# Fitting a minibinder to a DUF6398 domain

How does a small helical protein grip a surface made largely of loops? This site on a DUF6398 domain-containing protein from the Terrabacteria group mixes greasy side chains with charges and exposed backbone. A binder has to cover the nonpolar parts while compensating any polar group it takes away from water.

Target sequence: MARRSSSQQVPKEMQKRFEEIVQLTDAFSQAYLNDEYLQLCRELTATLCRKLPSPLAQGKVPTWTCGIIHALGMVNFLFDSSQTPHIVVSQIWQYFALSSSTMQAKSKQIRDLLGMYPMDPDWSLPSMIDKNLLAWMVNINGIIIDVRQAPREIQEIAFRKGLIPYVPDA

Starting 70-residue minibinder: NELLREYLLKMKALNPGERKMYFDRLVKGLVEYHPLDEKEFREILELIRDVLGEEFAERFRRAWEEFLRR

Predicted starting complex, target first:
């Protein structure tokens, strides 16, 4: 898929797991993070629920929740003191009464499954993606351009190909 | 992998100050928040060397070695 789905819809058989996990990611996000993280956690959870087979069908809800929050934190530099919001990494696994190693293993499983990297545009906070120069750069026949400066026709093509998150206003 | 290579190519197109800033953030995420095994390290090191050159490859190597000393 050339573009990440922003849907929070999940298969019927996964609805209970989705609701259990997002209840916890919502609570953590409201207490320590913000609404952007809250929505992104829901989107990541839904994406995992839609996998065939879904890794969320088995395993403990708090363990998955811990991994989901940490994975998004890795992409968005949550643990860097220069960021807003910022938390120390231990706040996640202590909140869920887990070990650091359990959290790190689950987070790695999620990130490997979805190919998540630091500054990954697909999993970046909306406020960060607008400021991330790399999210708007596209390689066209060996020439890298900032698509926001390109003609509207090129912007629309890039959007349809899933290379930018939205078409800038005219 | 192919996504990382594209990321590095985009960094190469930035001015030197921005390139260094984005590179240092990427390295922090790859090394400090995602422990690499030796195979992963070597694969990424060679990719960085191929795209950004020896200076940036050395910066990555130093960051990884400093992490290991902790």
């Amino acid at each position: 898929m050339a573009r990440r789905s922003s849907s929070q819809q999940v298969p019927k058989e996964m609805q209970k797991r989705f609701e259990e996990i997002v209840q916890l990611t919502d609570a953590f996000s409201q207490a320590y993070l913000n609404d952007e993280y809250l929505q992104l956690c829901r989107e990541l959870t839904a994406t995992l629920c839609r996998k065939l087979p879904s890794p969320l069908a088995q395993g403990k809800v708090p363990t998955w929740t811990c991994g989901i929050i940490h994975a998004l934190g890795m992409v968005n530099f949550l643990f860097d003191s220069s960021q807003t919001p910022h938390i120390v990494v231990s706040q996640i696994w202590q909140y869920f009464a887990l070990s650091s190693s359990t959290m790190q293993a689950k987070s790695k499983q999620i990130r490997d499954l979805l190919g998540m990297y630091p500054m990954d545009p697909d999993w970046s906070l909306p406020s960060m993606i607008d400021k991330n120069l790399l999210a708007w750069m596209v390689n066209i026949n060996g020439i890298i351009i900032d698509v926001r400066q390109a003609p509207r026709e090129i912007q629309e093509i890039a959007f349809r190909k899933g290379l930018i998150p939205y078409v800038p206003d005219a | 992998n192919e996504l990382l290579r594209e990321y590095l190519l985009k960094m190469k197109a930035l001015n030197p100050g921005e390139r260094k800033m984005y590179f240092d953030r990427l390295v922090k995420g790859l090394v400090e928040y995602h422990p690499l095994d030796e195979k992963e390290f070597r694969e990424i090191l060679e990719l960085i060397r191929d795209v950004l050159g020896e200076e940036f490859a050395e910066r990555f190597r130093r960051a990884w070695e400093e992490f290991l000393r902790r």

Every structure and outcome here was computed, and none was measured in an experiment.

In the starting model, the binder's first helix lay along target Tyr117, Leu134, Met137 and Ile144. Its second helix stretched from target Leu133 to Phe79, and the following loop and third helix met the basic pair of target Lys108 and Arg111. Each design was built on the best so far, called the reference, and compared with it.

## 1. K10W and E18L

With K10W and E18L, the binder was predicted to underperform the reference. Binder Lys10 had rested against target Met137 and hydrogen-bonded to its backbone, while binder Glu18 had touched target Leu133. The variant could not be placed reliably. Losing the hydrogen bond may have mattered, but neither mutation was tested alone.

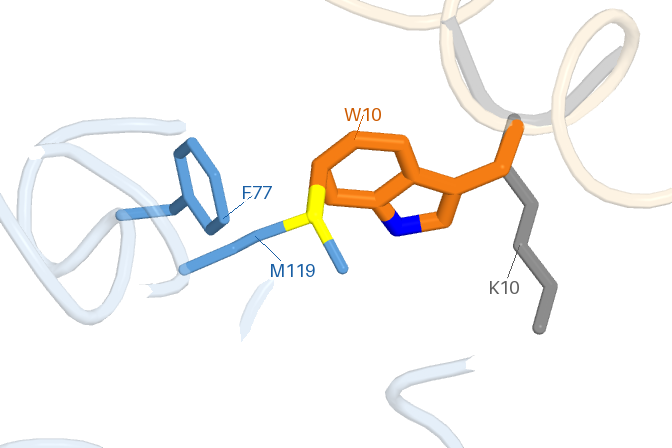
K10W near target Phe77 and Met119, with the old binder laid onto the new pose, the old side chain gray, the new one orange and target residues blue. Throughout, dashed lines are the polar contacts of just the one model drawn; some don't hold up in repeat predictions, and the text doesn't count them.

## 2. Y7F and Y22W

Against the reference, the Y7F and Y22W variant's predicted hold was looser. Binder Tyr22 had nestled among target Met119, Leu133 and Leu134, hydrogen-bonding to the Leu133 backbone, whereas binder Tyr7 had only grazed the target. No dependable pose emerged. Tryptophan is aromatic too, but its larger ring may not reproduce tyrosine's geometry.

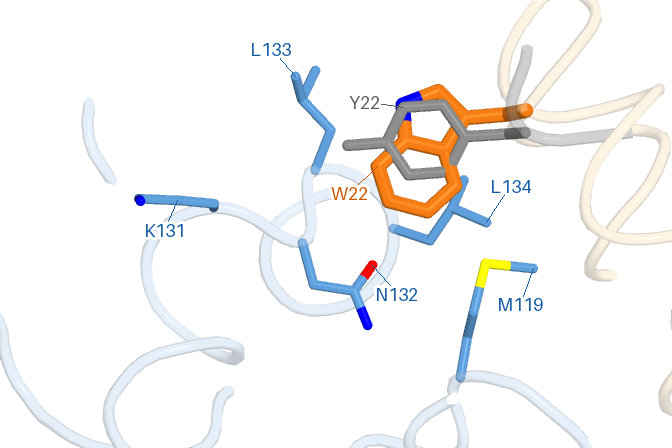
Y22W with target Met119 and Lys131 through Leu134.

## 3. Y22V and K28N

Y22V and K28N produced looser predicted binding than the reference. Valine lacks the ring and hydroxyl of binder Tyr22, and neutral asparagine cannot replace the salt bridge from binder Lys28 to target Asp80. Either loss could have contributed, and the new arrangement was too uncertain to interpret.

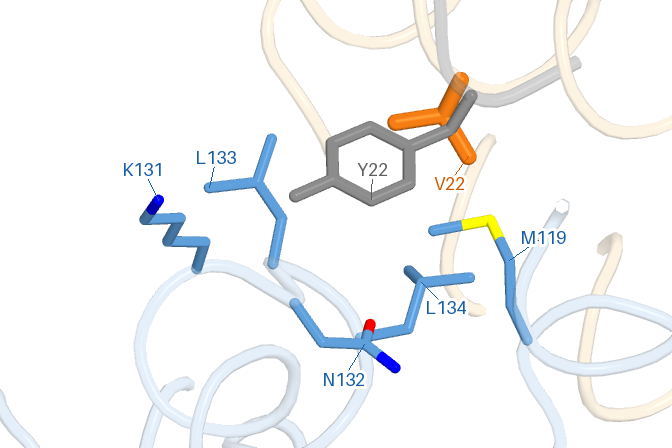
Y22V with target Met119, Leu133 and Leu134.

## 4. Y22D and L30F

The pair Y22D and L30F ranked below the reference in the predictions. Binder Leu30 had only skimmed target Tyr117 and Pro118. Aspartate at binder position 22 put a short, charged group where a ring had covered hydrophobic side chains, a plausible penalty, though there was no trustworthy pose to confirm it.

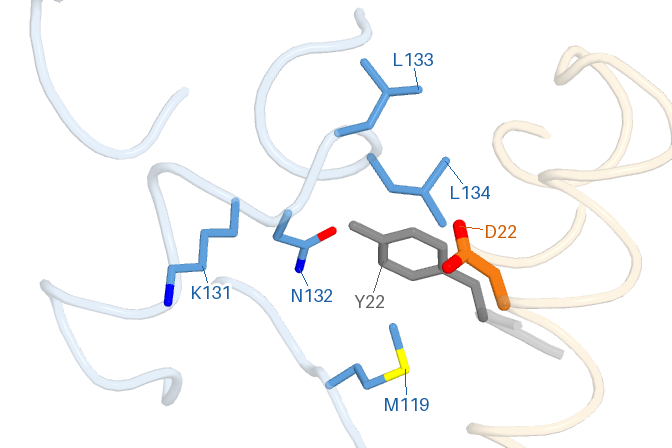
Y22D with target Met119, Leu133 and Leu134.

## 5. M11I and L26K

Carrying M11I and L26K, the binder fell short of the reference in the modelling. Binder Met11 had contacted target Leu134, and binder Leu26 had covered target Pro118. The new complex was unresolved. A branched isoleucine might fit less easily than flexible methionine, and proline's ring offers nothing to offset a lysine's charge.

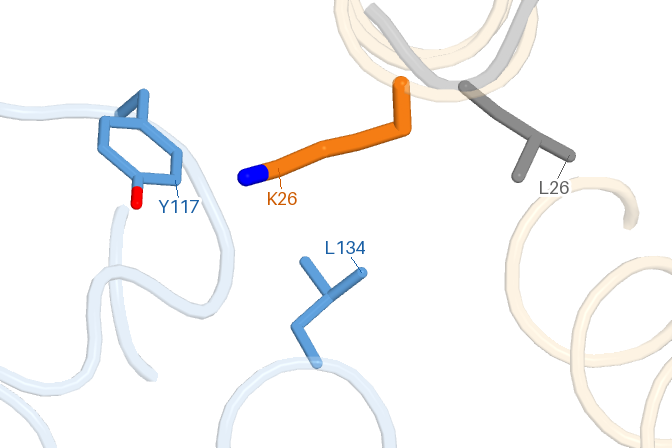
L26K near target Tyr117 and Leu134, with the old binder laid onto the new pose.

## 6. L26F and K28F

The L26F and K28F variant's predicted hold was neither firmer nor looser than the reference's. Binder Phe26 reached target Tyr117 as well as Pro118, but binder Leu3 lost Tyr117. Binder Phe28 gave up the salt bridge to target Asp80 and merely brushed Phe77. Gains and losses may have cancelled, and neither mutation was kept.

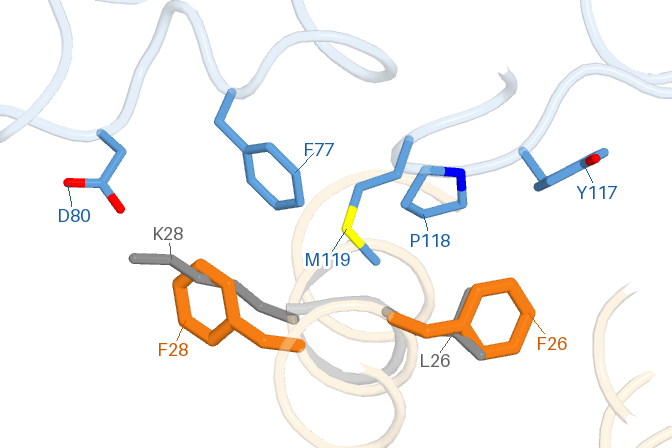
L26F and K28F with target Phe77, Asp80, Tyr117 and Pro118.

## 7. Y22V and G29F

Y22V with G29F weakened predicted binding relative to the reference, leaving no reliable pose. The binder again lost its Tyr22 ring. Binder Gly29 had sat just within reach of target Met74, Phe77 and Pro118, so a phenylalanine there may also have crowded the interface.

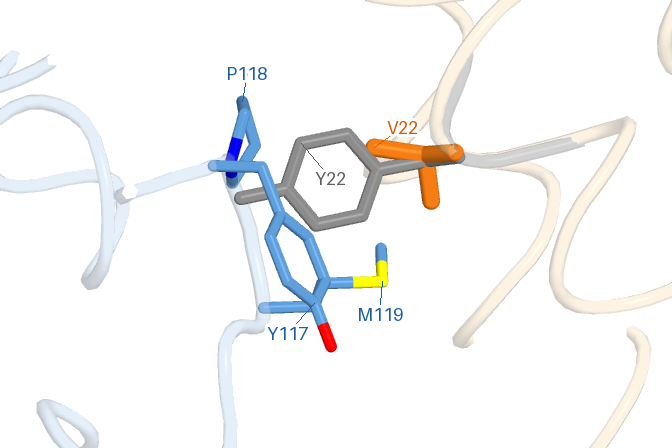
Y22V near target Tyr117, Pro118 and Met119, with the old binder laid onto the new pose.

## 8. Y33V

The single mutation Y33V stood below the reference in predicted binding. Binder Tyr33 had leaned on target Met74 and Phe79. Valine's placement was uncertain, but it is probably too short to cover that patch, and it is also a poor helix former.

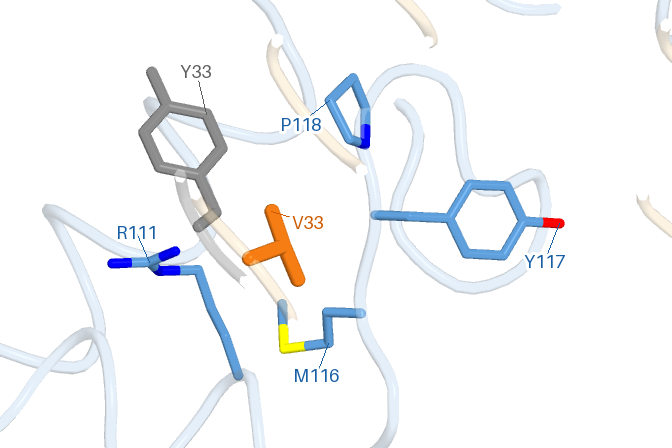
Y33V near target Arg111 and Met116 through Pro118, with the old binder laid onto the new pose.

## 9. R25M and H34E

With R25M and H34E, the binder was predicted to perform like the reference. Binder Met25 kept arginine's contact with target Phe77 but lost Met119. Binder Glu34 exchanged histidine's hydrogen bond to target Arg111 for salt bridges to Lys108 and Arg111. Such pairs often gain little when water competes, which may explain the tie. The reference stayed.

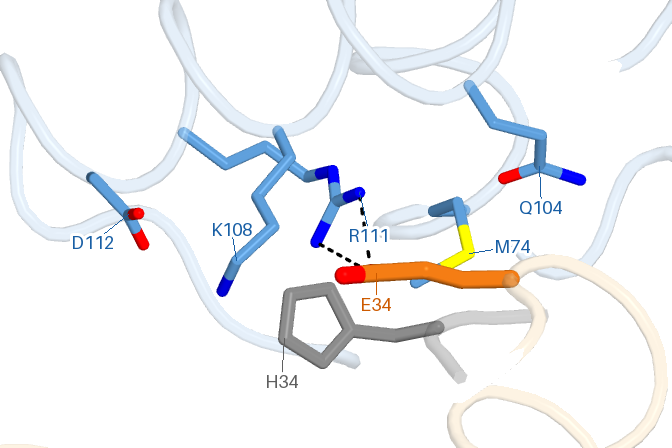
H34E with target Met74, Lys108 and Arg111.

## 10. L9Y and M11W

The modelled grip of the L9Y and M11W variant was looser than the reference's. Binder Leu9 had lightly touched target Ile144, and binder Met11 had sat against target Leu134. Bulky rings may not fit there, although without a credible pose the cause remained open.

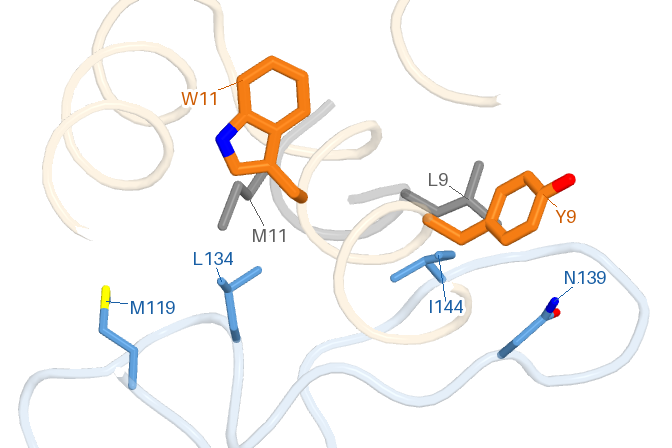
M11W and L9Y with target Met119, Leu134, Asn139 and Ile144.

## 11. L3N and L9I

L3N and L9I produced far tighter predicted binding than the reference. Binder Leu3 had simply rested on target Tyr117. Asn3 kept that contact, lay against target Gly115 and hydrogen-bonded to the backbone of Leu114 and Gly115. Binder Ile9 settled onto target Ile144, and binder Leu30 onto Pro118, although binder Tyr22 slipped off Met119.

A small amide suits exposed loop backbone, so the new hydrogen bonds are an attractive explanation, but the two mutations were not separated. Both were carried forward.

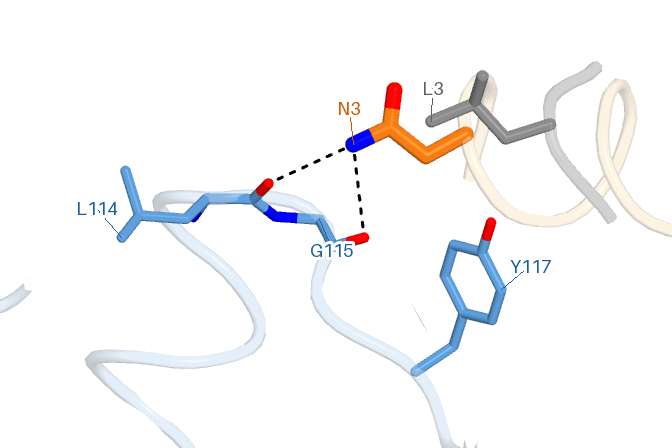
L3N with target Leu114, Gly115 and Tyr117.

## 12. H34A and P35G

The pair H34A and P35G ranked above the new reference in the predictions. Binder His34 had contacted target Met74 and hydrogen-bonded to Arg111, while binder Pro35 had hardly reached Gln104. Now the binder's backbone made the bonds, from Ala34 to target Arg111 and from Gly35 to Lys108, though binder Tyr33 lost a backbone bond to target His70. A smaller, more flexible loop may have approached the basic residues more easily. Both mutations were kept.

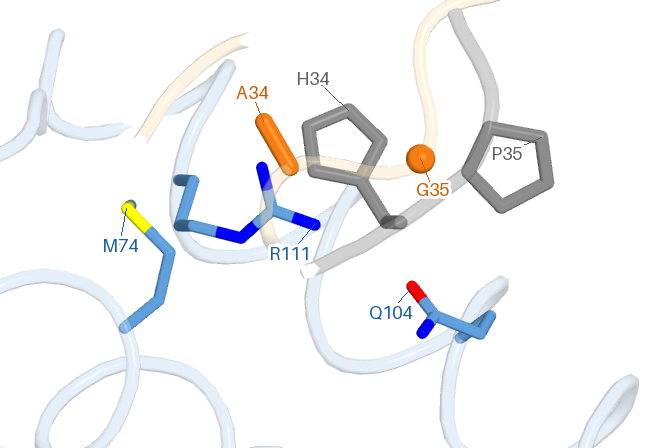
H34A and P35G near target Met74, Gln104 and Arg111, with the old binder laid onto the new pose.

## 13. E40A

With E40A, the binder's computed performance matched the reference. Binder Glu40 had formed a salt bridge with target Lys108 while sitting near the negative Asp112. Alanine removed both attraction and repulsion, perhaps an even trade, and binder Gly35 also lost its bond to Lys108. Glutamate was retained.

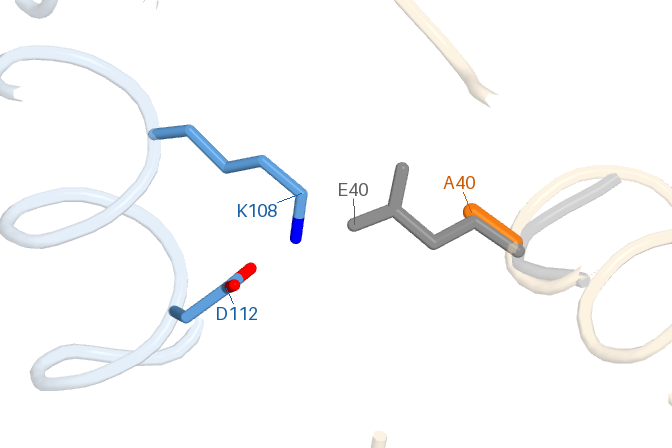
E40A with target Lys108 and Asp112.

## 14. Y33F

Judged against the reference, the Y33F variant's predicted hold was firmer. The binder's ring stayed on target Phe77, Phe79 and Asp80, while contact with target Met74 passed to binder Ala34. Only a hydroxyl was removed, possibly one that was costly to take out of water. Together with Y33V, this suggested that the ring was the useful part. Phe33 joined the reference.

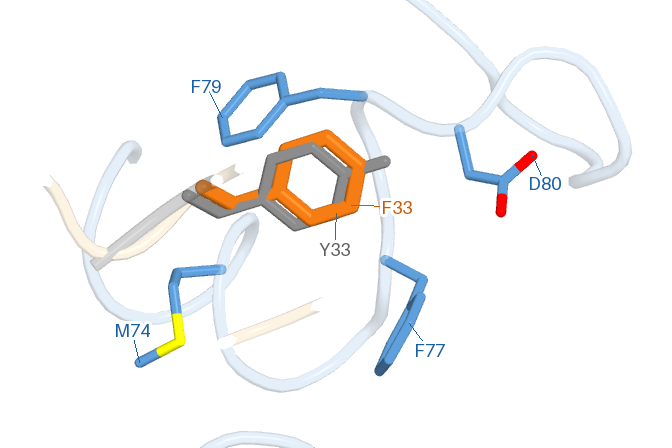
Y33F with target Met74, Phe77, Phe79 and Asp80.

## 15. K28M and A34L

K28M and A34L gave far looser predicted binding than the reference. Binder Lys28 had lain against target Phe77, and binder Ala34 had touched Met74 while its backbone bonded to Arg111. Leucine may have been too bulky for that close approach, but no convincing pose was found, and K28M could share the blame.

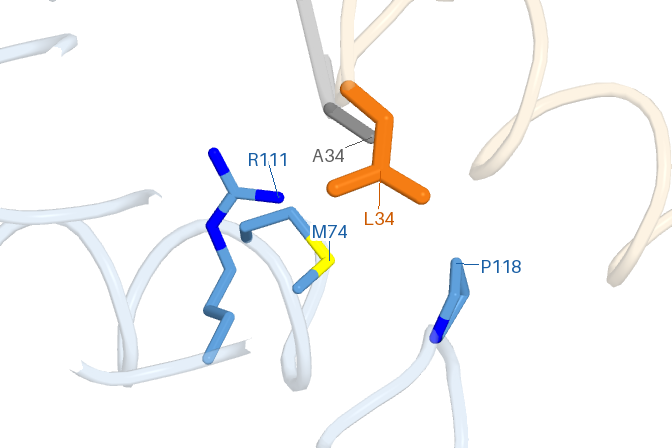
A34L with target Met74, Arg111 and Pro118.

## 16. R25W and L26I

The combination of R25W and L26I stood far below the reference in predicted binding. Binder Trp25 kept target Phe77 but swapped Met119 for Asp80, and binder Ile26 met Met119 instead of Pro118. Binder Lys28 lost target Phe77 and binder Ala34 lost Met74. The second helix may have been reseated poorly, outweighing new contacts from binder Tyr7 and Tyr22 to Met119.

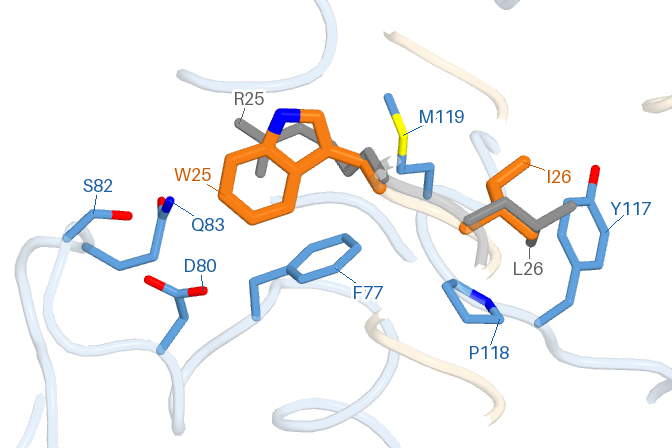
R25W and L26I with target Phe77, Asp80, Pro118 and Met119.

## 17. K28G and E40L

With K28G and E40L, the binder was predicted to underperform the reference by a wide margin. Binder Gly28 lost target Phe77, and binder Leu40 lost the Lys108 salt bridge. Binder Phe33 also shifted from target Phe77 toward Met74 and Arg111, and binder Asn3 lost its bond to Leu114. Since E40A had been tolerated, the missing bridge alone seems an unlikely cause. Glycine may have loosened the helix, or leucine may have suited its charged surroundings badly.

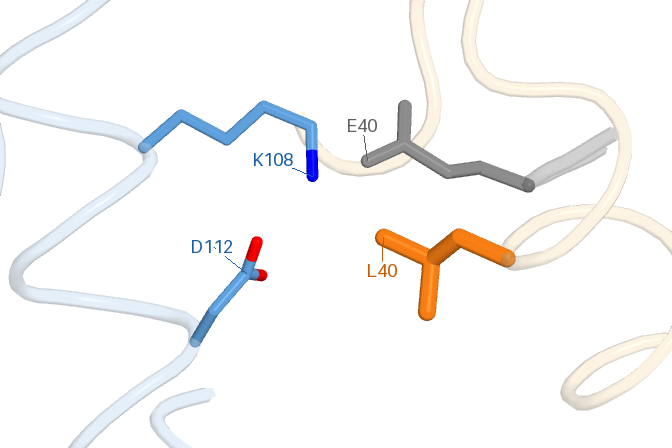
E40L with target Lys108 and Asp112.

## 18. L4K and E18P

The L4K and E18P variant's computed hold was looser than the reference's. Binder Lys4 still lay on target Tyr117, but binder Pro18 scarcely reached Leu133, which glutamate had contacted. Binder Asn3 lost target Tyr117, and binder Tyr7 lost Pro121. Either the new charge or a proline in the second helix could have disturbed the fit.

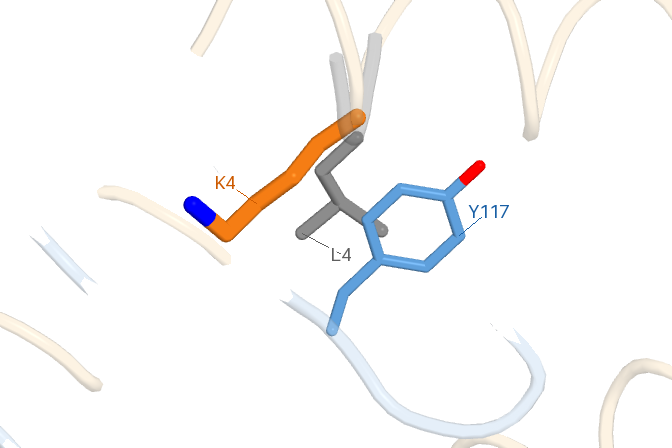
L4K with target Tyr117.

## 19. N1S

N1S produced predicted binding equivalent to the reference. Binder Asn1 had by now only a glancing contact with target Gly115 and Met116, and serine likewise just brushed Gly115. This terminal position seemed to contribute little, and asparagine stayed.

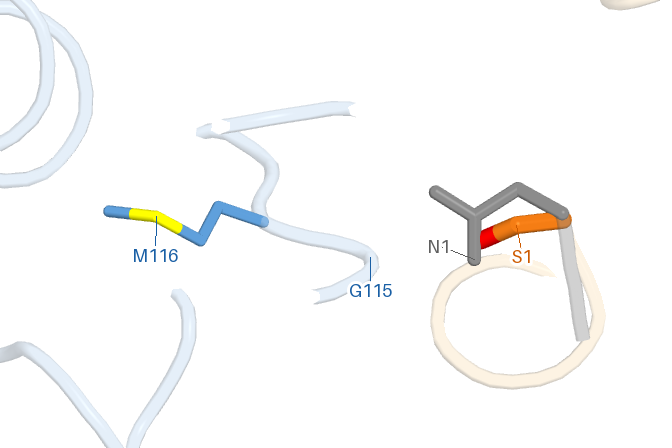
N1S with target Gly115 and Met116.

## What this target wants from a binder

The best design overall was design 14, carrying L3N, L9I, Y33F, H34A and P35G. It was predicted to bind far better than the start, with a confidently modelled interface.

Final sequence: NENLREYLIKMKALNPGERKMYFDRLVKGLVEFAGLDEKEFREILELIRDVLGEEFAERFRRAWEEFLRR

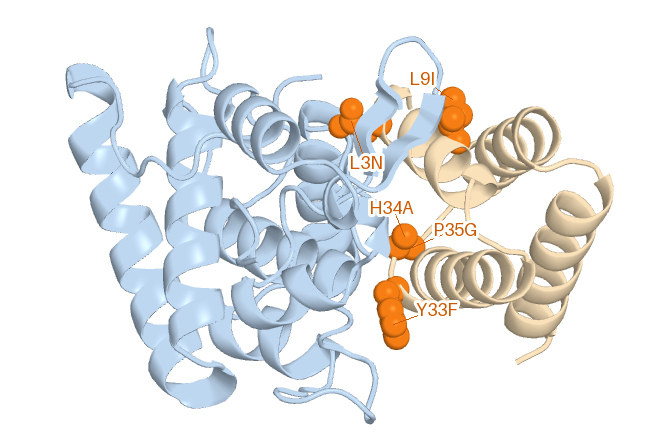
The final complex, with the target pale blue, the binder pale orange and side chains that differ from the start as orange spheres.

The predictions favored hydrophobic coverage secured by hydrogen bonds to the target's backbone. Binder Asn3 bonded to target Leu114 and Gly115, binder Lys10 to Met137, and binder Tyr22 to Lys131 and Leu133. Every design replacing Tyr22 fared worse, although each carried a second mutation.

Around those anchors, the favored binder placed Tyr7 across target Tyr117, Met119, Pro121 and Leu134, a flexible Met11 on Leu134, and leucines 26 and 30 on Pro118. The long side chains of binder Arg25 and Lys28 covered target Phe77. Binder position 33 did best as a plain aromatic ring, and small residues at 34 and 35 were favored together, with their backbone meeting target Arg111 and Lys108.

The predictions gave little reward for salt bridges to that basic pair. They argued against shrinking binder position 33 and, less certainly because the mutations came in pairs, against tryptophan at 10, 11 or 25, charge at 22 or 26, leucine at 34, and glycine or proline substitutions in the second helix.